Redesigning an Antibody Against a GIY-YIG Domain, Round by Round

The target is a bacterial GIY-YIG domain-containing protein: MNKKSIQLDWKGYFEYTDGNVQKYAPTKAGVYKIGIKQKDEKLAVRYVGQANDLDRRLKEHLDLDNEPNECLVERLRKYHAEFSFAEVSTQSDRDGAEKALYDFYKPACNDADTIPNGPDIEINPR

The starting antibody, heavy chain (HC) then light chain (LC), each numbered sequentially from 1: VH: EVQLVQSGAEVKKPGASVKVSCKASGYTFTKYFIHWVRQAPGQGLEWMGRISTASGDTNYAQKFQGRVTMTRDTSISTAYMELSRLRSDDTAVYYCARGIFNYWGQGTLVTVSS VL: QSVLTQPPSVSEAPRQRVTISCSGSSSNIGKSETHWYQQLPGKAPKLLIYYDDRRPAGVSDRFSGSKSGTSASLAISGLQSEDEADYYCAAIDRSLREVVFGGGTKLTVL

A model of the two together, with the target as the first chain:
Amino acid sequence: MNKKSIQLDWKGYFEYTDGNVQKYAPTKAGVYKIGIKQKDEKLAVRYVGQANDLDRRLKEHLDLDNEPNECLVERLRKYHAEFSFAEVSTQSDRDGAEKALYDFYKPACNDADTIPNGPDIEINPR
Amino acid sequence: EVQLVQSGAEVKKPGASVKVSCKASGYTFTKYFIHWVRQAPGQGLEWMGRISTASGDTNYAQKFQGRVTMTRDTSISTAYMELSRLRSDDTAVYYCARGIFNYWGQGTLVTVSS
Amino acid sequence: QSVLTQPPSVSEAPRQRVTISCSGSSSNIGKSETHWYQQLPGKAPKLLIYYDDRRPAGVSDRFSGSKSGTSASLAISGLQSEDEADYYCAAIDRSLREVVFGGGTKLTVL
């Protein structure tokens, strides 16, 4: 029948610093987007993800010497970045939302092989 | 199809150096770190370091600092690991792996014996 | 001796369930995602679980991962003889700035 639809309550974008992650990102489960500022002042979403703890995960990406995603490391070192997130409490909905965000943005820094096989859901990507 | 194909087995004497290659195909080489992991006979996995394929920047495990050099040639999508001043306890299978270790090379046996 | 501690071996009967523990610290499992690898005899390791509890395409839902505090666990249900292998956990240790592996666990299906 019709696929499930979830209206995400996006917060941000905020400048991507440890201080702003601490200030704005909850210790709750959800999905998130990392945008990189382009020459035309627009953000391009370069990474999407999910976490059981948004605050922790977003801080982990900023530990660049230990960040496993090379594309993300190179961009976070070189460019102005911002983040946005939405709380999503269940794993199934997070998998579906992450998949939908990946399909919508096709972010340069995501590894297609690690995007979860989530349910086919409709979301508001922004 | 993502593949990492490593160079063949090597036999070395103590004090020598070895350079193992890892040729990547089926994906954008400069998008992912390449890691090097070794496994001595009957032992577990031991991380040696990683290289940024885009920038060439490296991060080596402290144990290998000063003996290991990791390089890459983006024109042929190939990463290299060189281990110098070899000793008998460097006998191991050496693997390259991509990103979060979701793809591994087939391994290269390096035997160090007098 | 490994930074992450695993039991050296576990065994269980076919079709049963087994868990393999991986004990770390606040500098590794407590601050980083845990991944699990299967290594069949004579083969390179293969990713089973990434980001604590996710399966890559092609990995059976008989395999599951979980994490609590500074410990991670791999569970294998419906054990089959093909599951006999060595299993390794891994995480980044943010204090050492290194990837660390567990010592490995040999699974025997009796």

Every structure and every verdict on binding here is a prediction, computed from a modelled interface and not measured in a laboratory.

What happens if HC Y32H, in the first heavy-chain loop, is paired with LC P56F, at the end of the second light-chain loop? Predicted affinity rises by a large margin, and both edits enter the template. HC Y32 rests against target D111, and H32 still does. LC P56 has no steady contact with the target, while F56 lies against target D113. HC K31 gives up its contacts with target C109 and N110. The new aromatic contact at LC 56 may be part of the gain, but the two edits arrive together and cannot be separated.

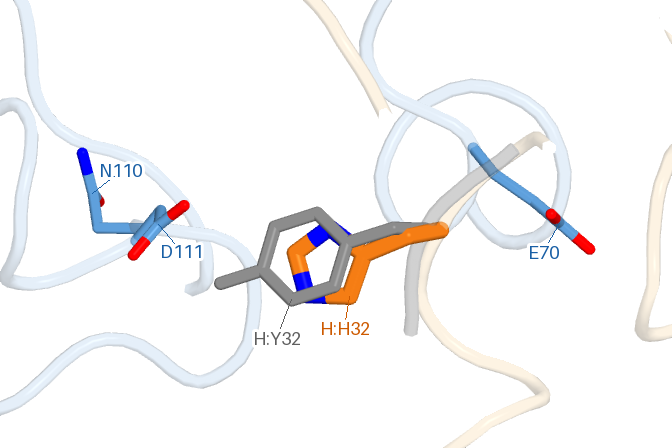
Close-up of HC Y32H near target E70, N110 and D111, with the old side chain in gray, the new one in orange and the target's residues in blue. Only one of the repeated predictions is pictured each time, with dashes for its possible hydrogen bonds; the text follows the consensus of the predictions, so the two can differ.

Can the template take two greasy, branched side chains, HC N59L in the second heavy-chain loop and LC F56I? This pair scores far below the template, which stays as it is. HC N59 only grazes target D65, while LC F56 covers target D113. The model finds no placement of the edited antibody that can be trusted, so there are no new contacts to compare. One plausible factor is that isoleucine lacks the flat aromatic ring of F56, though the leucine at HC 59 could matter just as much.

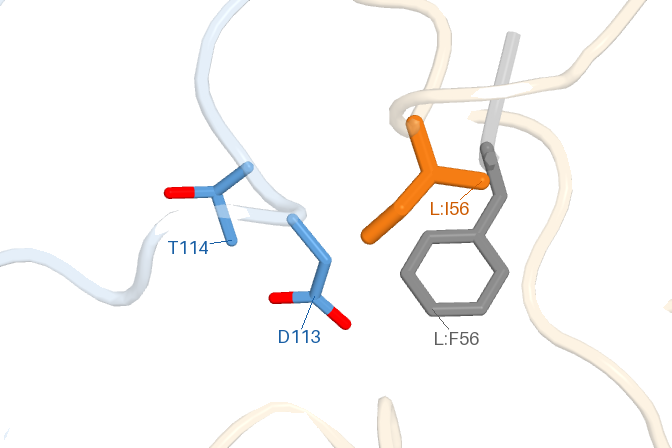
Close-up of LC F56I with target D113 and T114.

What do two changes of charge on the light chain do, LC K31S in the first loop and LC D53N in the second? The calculation favors them, by a plain margin, and the template now carries both. The direct contacts hardly move: position 31 stays at the fringe of target R56 and E60, and position 53 stays at the fringe of target Q91. The contacts therefore don't explain the gain. Nor does charge settle it, since K31 has a like charge and an opposite charge nearby.

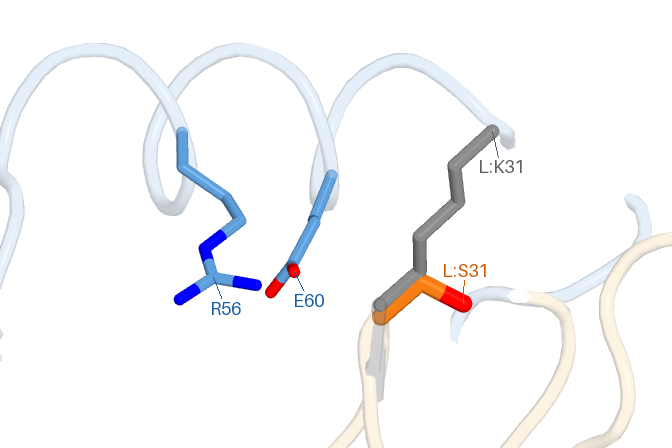
Close-up of LC K31S beside target R56 and E60.

Would leucine serve in place of two heavy-chain aromatics, with HC F33L in the first loop and HC Y103L in the third? Predicted affinity falls steeply, and the template is unchanged. HC F33 nestles against target P68, E70 and V73, and its backbone hydrogen-bonds to E70. HC Y103 hydrogen-bonds to target D113 and lies against it. With both replaced, no reliable pose emerges. Leucine is greasy but not aromatic, and it cannot make the hydrogen bond of Y103, which probably hurts; how the damage divides between the two sites is unknown.

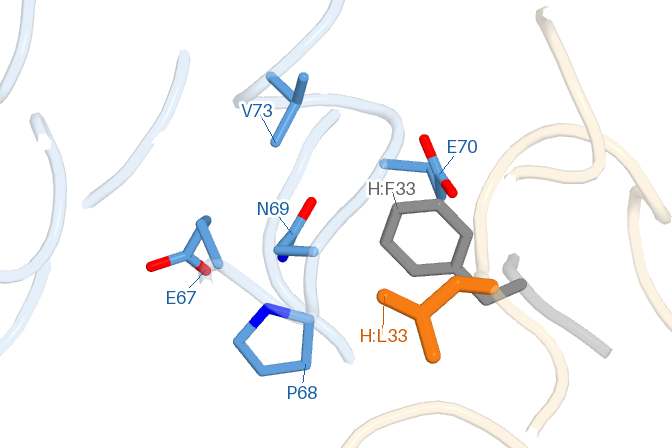
Close-up of HC F33L with target E67, P68, N69, E70 and V73.

How does a trio of light-chain edits fare: LC E33S in the first loop, LC R54Q in the second and LC I92V in the third? It scores above the template, by a plain margin, and all three edits are kept. E33 pairs with target R57 but sits near the like charge of target E60; S33 instead hydrogen-bonds to E60 through both side chain and backbone. R54 loses its salt bridge with target E98 and its hydrogen bond to the backbone of T114, leaving Q54 against target Q50. V92 still touches target N66 but no longer P68.

Elsewhere, the backbone of HC H32 now bonds to target E70, while H32 leaves D111 and HC N102 drops its bond to D111. LC Y51 gains a hydrogen bond to target R57. Relief of the E33–E60 repulsion may help, although the credit belongs to the trio as a whole.

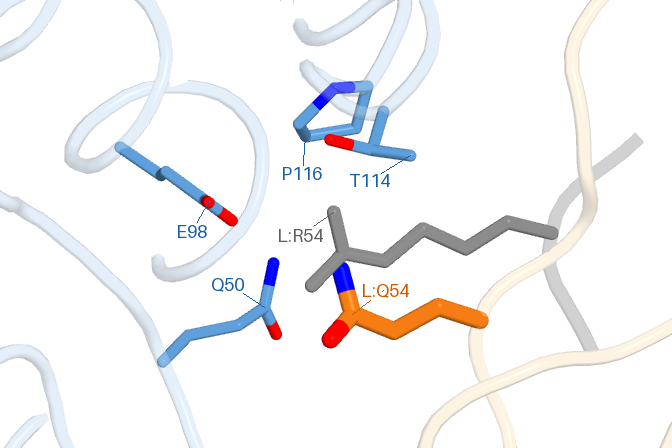
Close-up of LC R54Q with target Q50, E98, T114 and P116.

What if charge returns to the light chain with LC S33E and LC Q54R, while HC K31S removes a lysine from the first heavy-chain loop? The calculation strongly disfavors this set, and the template holds. On paper it gains strong contacts: E33 regains its salt bridge with target R57, and R54 regains both its salt bridge with target E98 and its bond to the backbone of T114. But E33 is back beside the like charge of target E60, which may cost more than the new pairs return. HC K31 makes only marginal contacts, and S31 loses the one near target A108. LC Y51 also lets go of target R57.

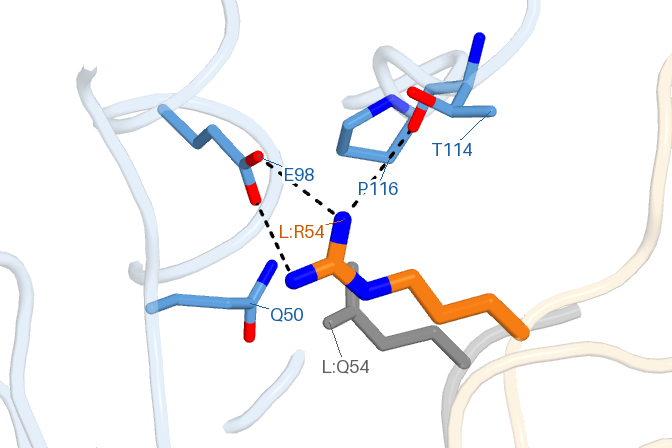
Close-up of LC Q54R with target Q50, E98, T114 and P116.

Can three contact residues change character at once, through HC R50W in the second heavy-chain loop, LC Y50Q in the framework and LC Y51D right beside it? Predicted affinity is far lower, and none of the three is adopted. The side chain of HC R50 hydrogen-bonds to the backbone of target D65 and E67. LC Y50 lies on target T114 and bonds to its backbone, and LC Y51 holds target R57. No dependable pose comes back for the triple variant. Tryptophan lacks arginine's charge, and the light chain gives up two aromatic rings, so several losses may add up.

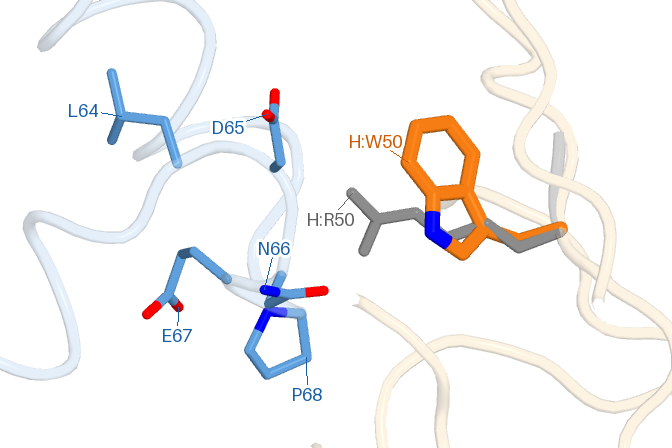
HC R50W, the variant laid onto the earlier design's pose, with target L64, D65, N66, E67 and P68.

Do other polar side chains work at three contact sites, with HC S52H, LC S33D and LC F56N? They are expected to reduce affinity sharply, so the template remains. HC S52 hydrogen-bonds to target E70, LC S33 to target E60, and LC F56 covers target D113. The variant has no credible pose from which to read replacements. Aspartate would bring a negative charge close to E60, a likely handicap, but nothing here isolates it from the other two edits.

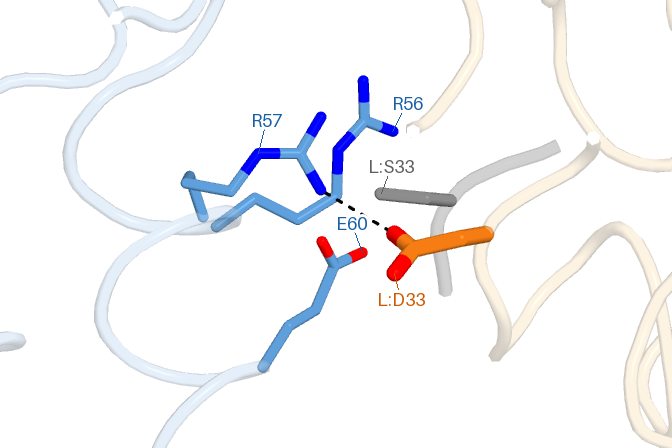
Close-up of LC S33D with target R56, R57 and E60.

If a negative charge is awkward beside target E60, is a positive one better? This round tries LC S33R together with LC N53D. The pair scores far below the template and is set aside. R33 does form a salt bridge with target E60, but it also crowds the like charge of target R57, a plausible penalty. D53 keeps its hydrogen bond to target N52 and loses the one to Q91. Meanwhile HC H32 swaps its backbone bond to target E70 for contact with D111.

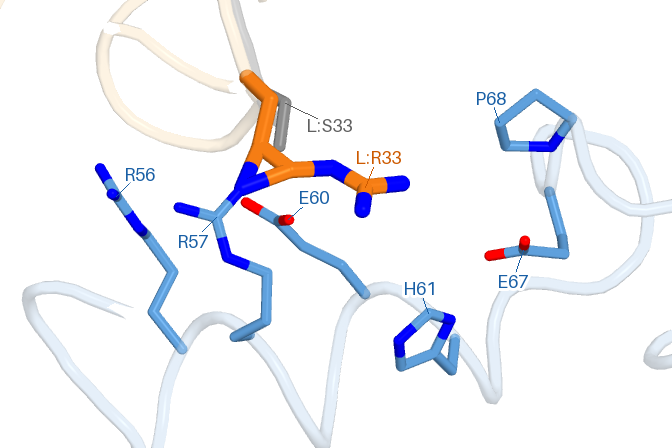
Close-up of LC S33R with target R56, R57, E60, H61, E67 and P68.

Is a gentler pair tolerated, with HC R50K keeping the positive charge and LC N53S keeping a small polar group? The prediction barely moves, so the template stays put. K50 still hydrogen-bonds to the backbone of target D65 but lets go of E67. S53 keeps both bonds of N53, to target N52 and Q91. HC H32 again trades target E70 for D111. Similar chemistry at both sites probably accounts for the even result.

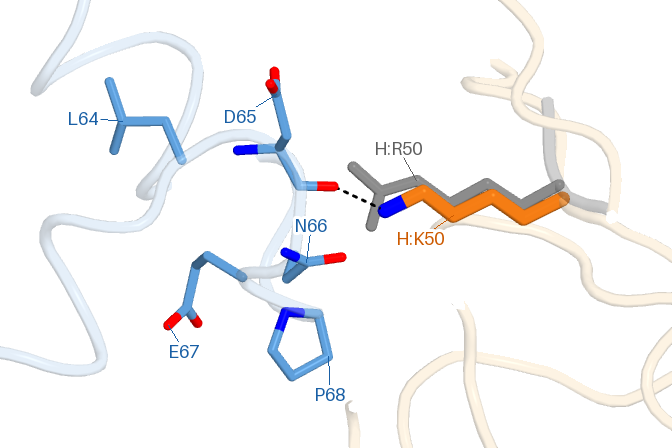
Close-up of HC R50K with target L64, D65, N66, E67 and P68.

What follows from three modest swaps, HC S52T, LC S32A and LC F56H? Predicted affinity is lower, plainly but not drastically, and the template is kept. T52 touches target E70 without the hydrogen bond that S52 makes. LC position 32 stays at the edge of target R56 and E60 either way. H56 exchanges its contact with target D113 for a hydrogen bond to the same residue. HC N102 gains bonds to target D111 and D113, while HC R50 loses its hold on the backbone of E67. The lost bond between HC S52 and E70 may weigh on the result, but the edits are not tested apart.

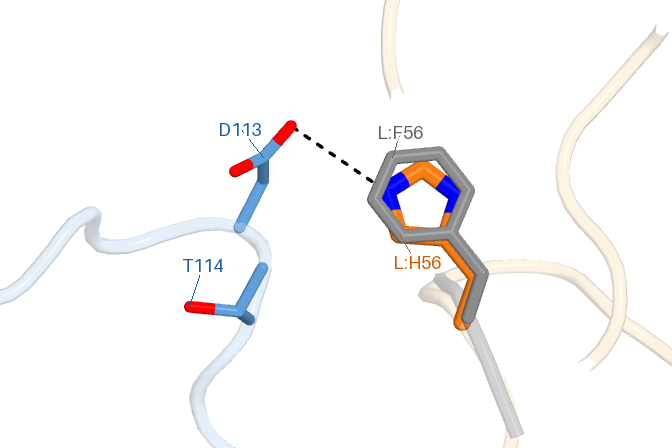
Close-up of LC F56H with target D113 and T114.

Can a large aromatic on the light chain, LC S31Y, go together with a shorter, uncharged side chain at HC R50N? The calculation puts this pair far below the template, which stands. Y31 gains plenty: contact and a hydrogen bond with target D63, plus a backbone bond to R56. N50, however, has no steady contact with the target, where R50 reaches the backbone of both D65 and E67. HC T53 also loses its side-chain bond to target E70. The shorter reach of asparagine is a reasonable suspect, though Y31 is not cleared.

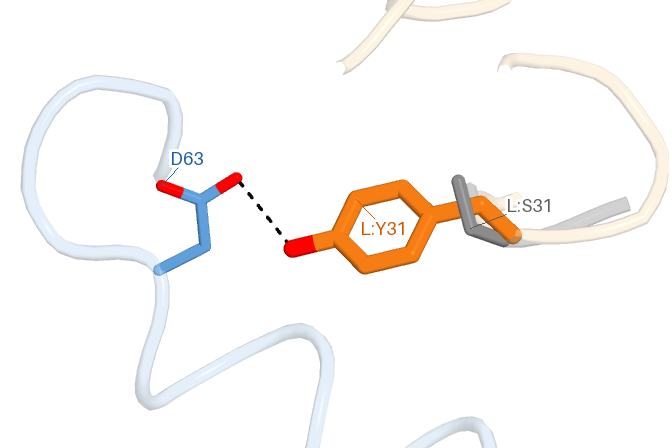
Close-up of LC S31Y with target D63.

How much do three contact side chains matter when trimmed or reversed, with HC T53A, HC I100G and LC R94E? The overall score comes out about level, and the template does not change. A53 loses both bonds to target E70, G100 replaces contact with target P68 by a backbone bond to N66, and E94 gives up the salt bridge with target D63. The antibody also settles in a different pose, so these losses can't be weighed one by one, and the contacts don't explain the level result.

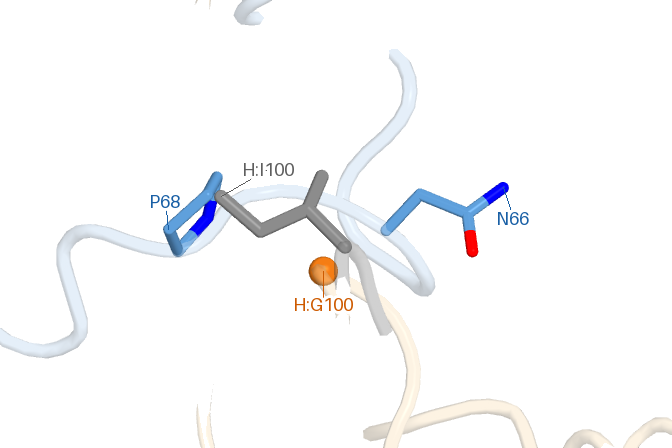
HC I100G, the old binder laid onto the new pose, with target N66 and P68.

Does more bulk help at HC T53Y, when LC R97L removes a charge from the third light-chain loop? Predicted affinity falls by a plain margin, and neither edit is adopted. Y53 keeps the backbone bond to target E70 but loses the side-chain one. L97 has no steady contact, where R97 forms a salt bridge with target D65. HC R50 also loses its bond to the backbone of E67. Leucine offers nothing polar to this part of the target, a possible drawback, but the tyrosine may be equally to blame.

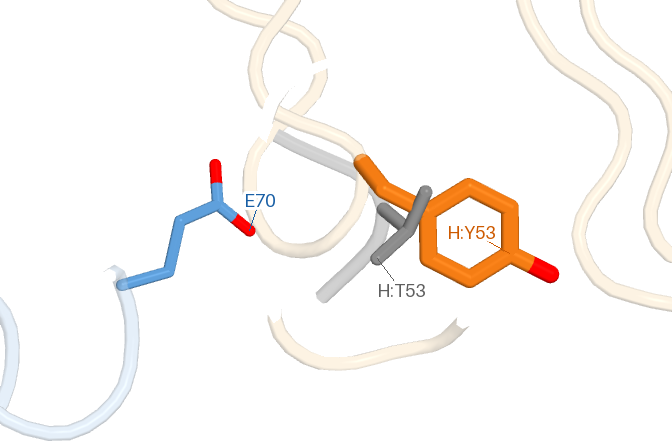
Close-up of HC T53Y with target E70.

What does a lone edit, LC Y50D, say about the framework tyrosine? It scores far below the template, which is retained, and this time a single position bears the whole effect. Y50 lies on target T114 and hydrogen-bonds to its backbone. With aspartate, no pose is reliable. The likely reason is that a small, charged side chain cannot replace a broad aromatic one.

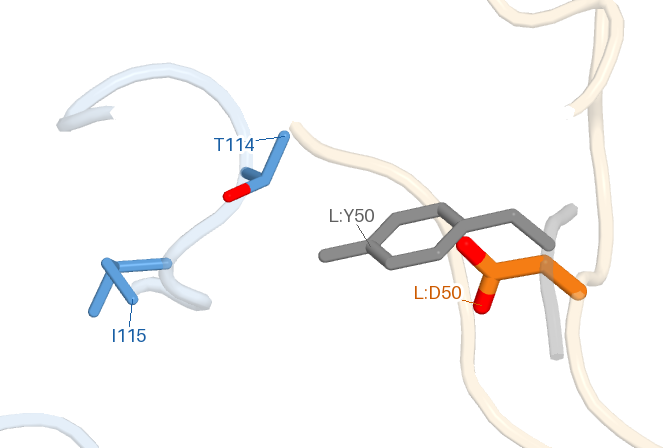
Close-up of LC Y50D with target T114 and I115.

And LC R97S, also on its own? This edit is expected to enhance affinity, by a plain margin, and it joins the template. The salt bridge between R97 and target D65 goes, and S97 hydrogen-bonds to target N66 instead. HC N59, until now a marginal neighbor, gains a hydrogen bond to the backbone of D65. A small polar residue seems to suit this spot, and the new bonds may outweigh the lost charge pair.

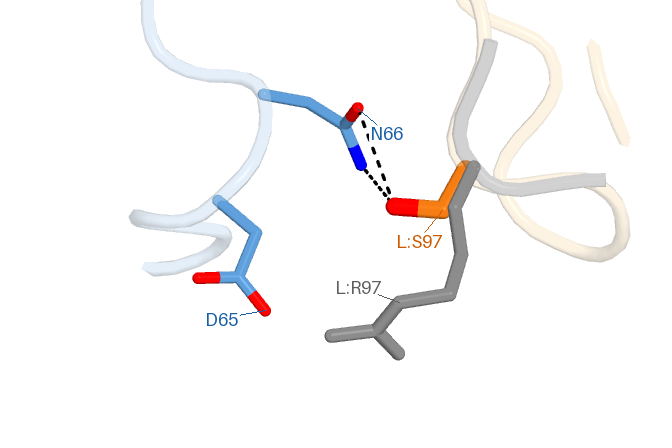
Close-up of LC R97S with target D65 and N66.

That template is the best design overall, predicted to bind far better than the start. It carries HC Y32H and LC K31S, E33S, D53N, R54Q, P56F, I92V and R97S: VH: EVQLVQSGAEVKKPGASVKVSCKASGYTFTKHFIHWVRQAPGQGLEWMGRISTASGDTNYAQKFQGRVTMTRDTSISTAYMELSRLRSDDTAVYYCARGIFNYWGQGTLVTVSS VL: QSVLTQPPSVSEAPRQRVTISCSGSSSNIGSSSTHWYQQLPGKAPKLLIYYDNQRFAGVSDRFSGSKSGTSASLAISGLQSEDEADYYCAAVDRSLSEVVFGGGTKLTVL

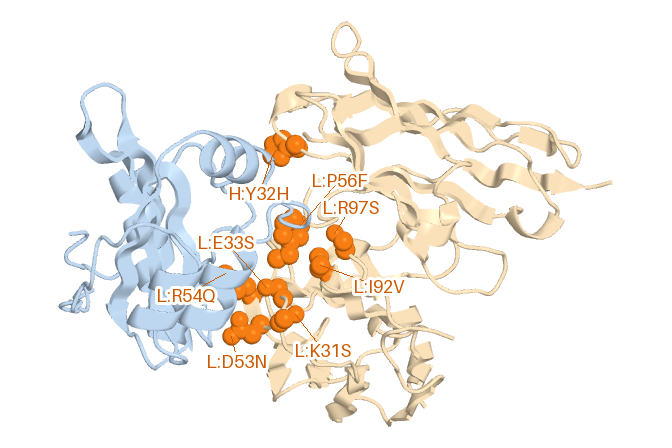
The whole final complex, with the target in pale blue, the binder in pale orange and the side chains that differ from the start as orange spheres.

What does this target want from a binder? On the heavy chain, the predictions favor an aromatic at F33, against target P68, E70 and V73, and another at Y103, against D113; leucine at both together does badly. Position 50 wants a long, positively charged side chain that reaches the backbone around D65 and E67. Lysine passes in its pair, while asparagine and tryptophan appear only in sets that fall far behind. Around target E70, small residues at S52, T53 and A54 supply hydrogen bonds. Larger ones at 52 and 53 appear only in losing sets, yet T53A sits in a set that holds level, so that side chain may be dispensable. HC R98 pairs with target D111 throughout but is never varied.

On the light chain, Y50 is the clearest requirement, since aspartate alone undoes the prediction. An aromatic is favored at F56 over target D113: isoleucine, asparagine and histidine all sit in losing sets, histidine in the mildest loss. Position 33, between target R57 and E60, favors a small neutral residue, as sets with either charge there score far lower. Position 53 accepts asparagine or serine, both bonding to target N52 and Q91. At 97, serine beats arginine in a clean comparison.

The broader lesson is to avoid judging an edit by its salt bridges alone. Several variants gain one and still score worse, and the best design gives some up. The predictions favor aromatics at the anchoring sites, small polar residues where the target's charges are mixed, and a long positive side chain at HC 50. Where edits were only tried together, these preferences remain tentative.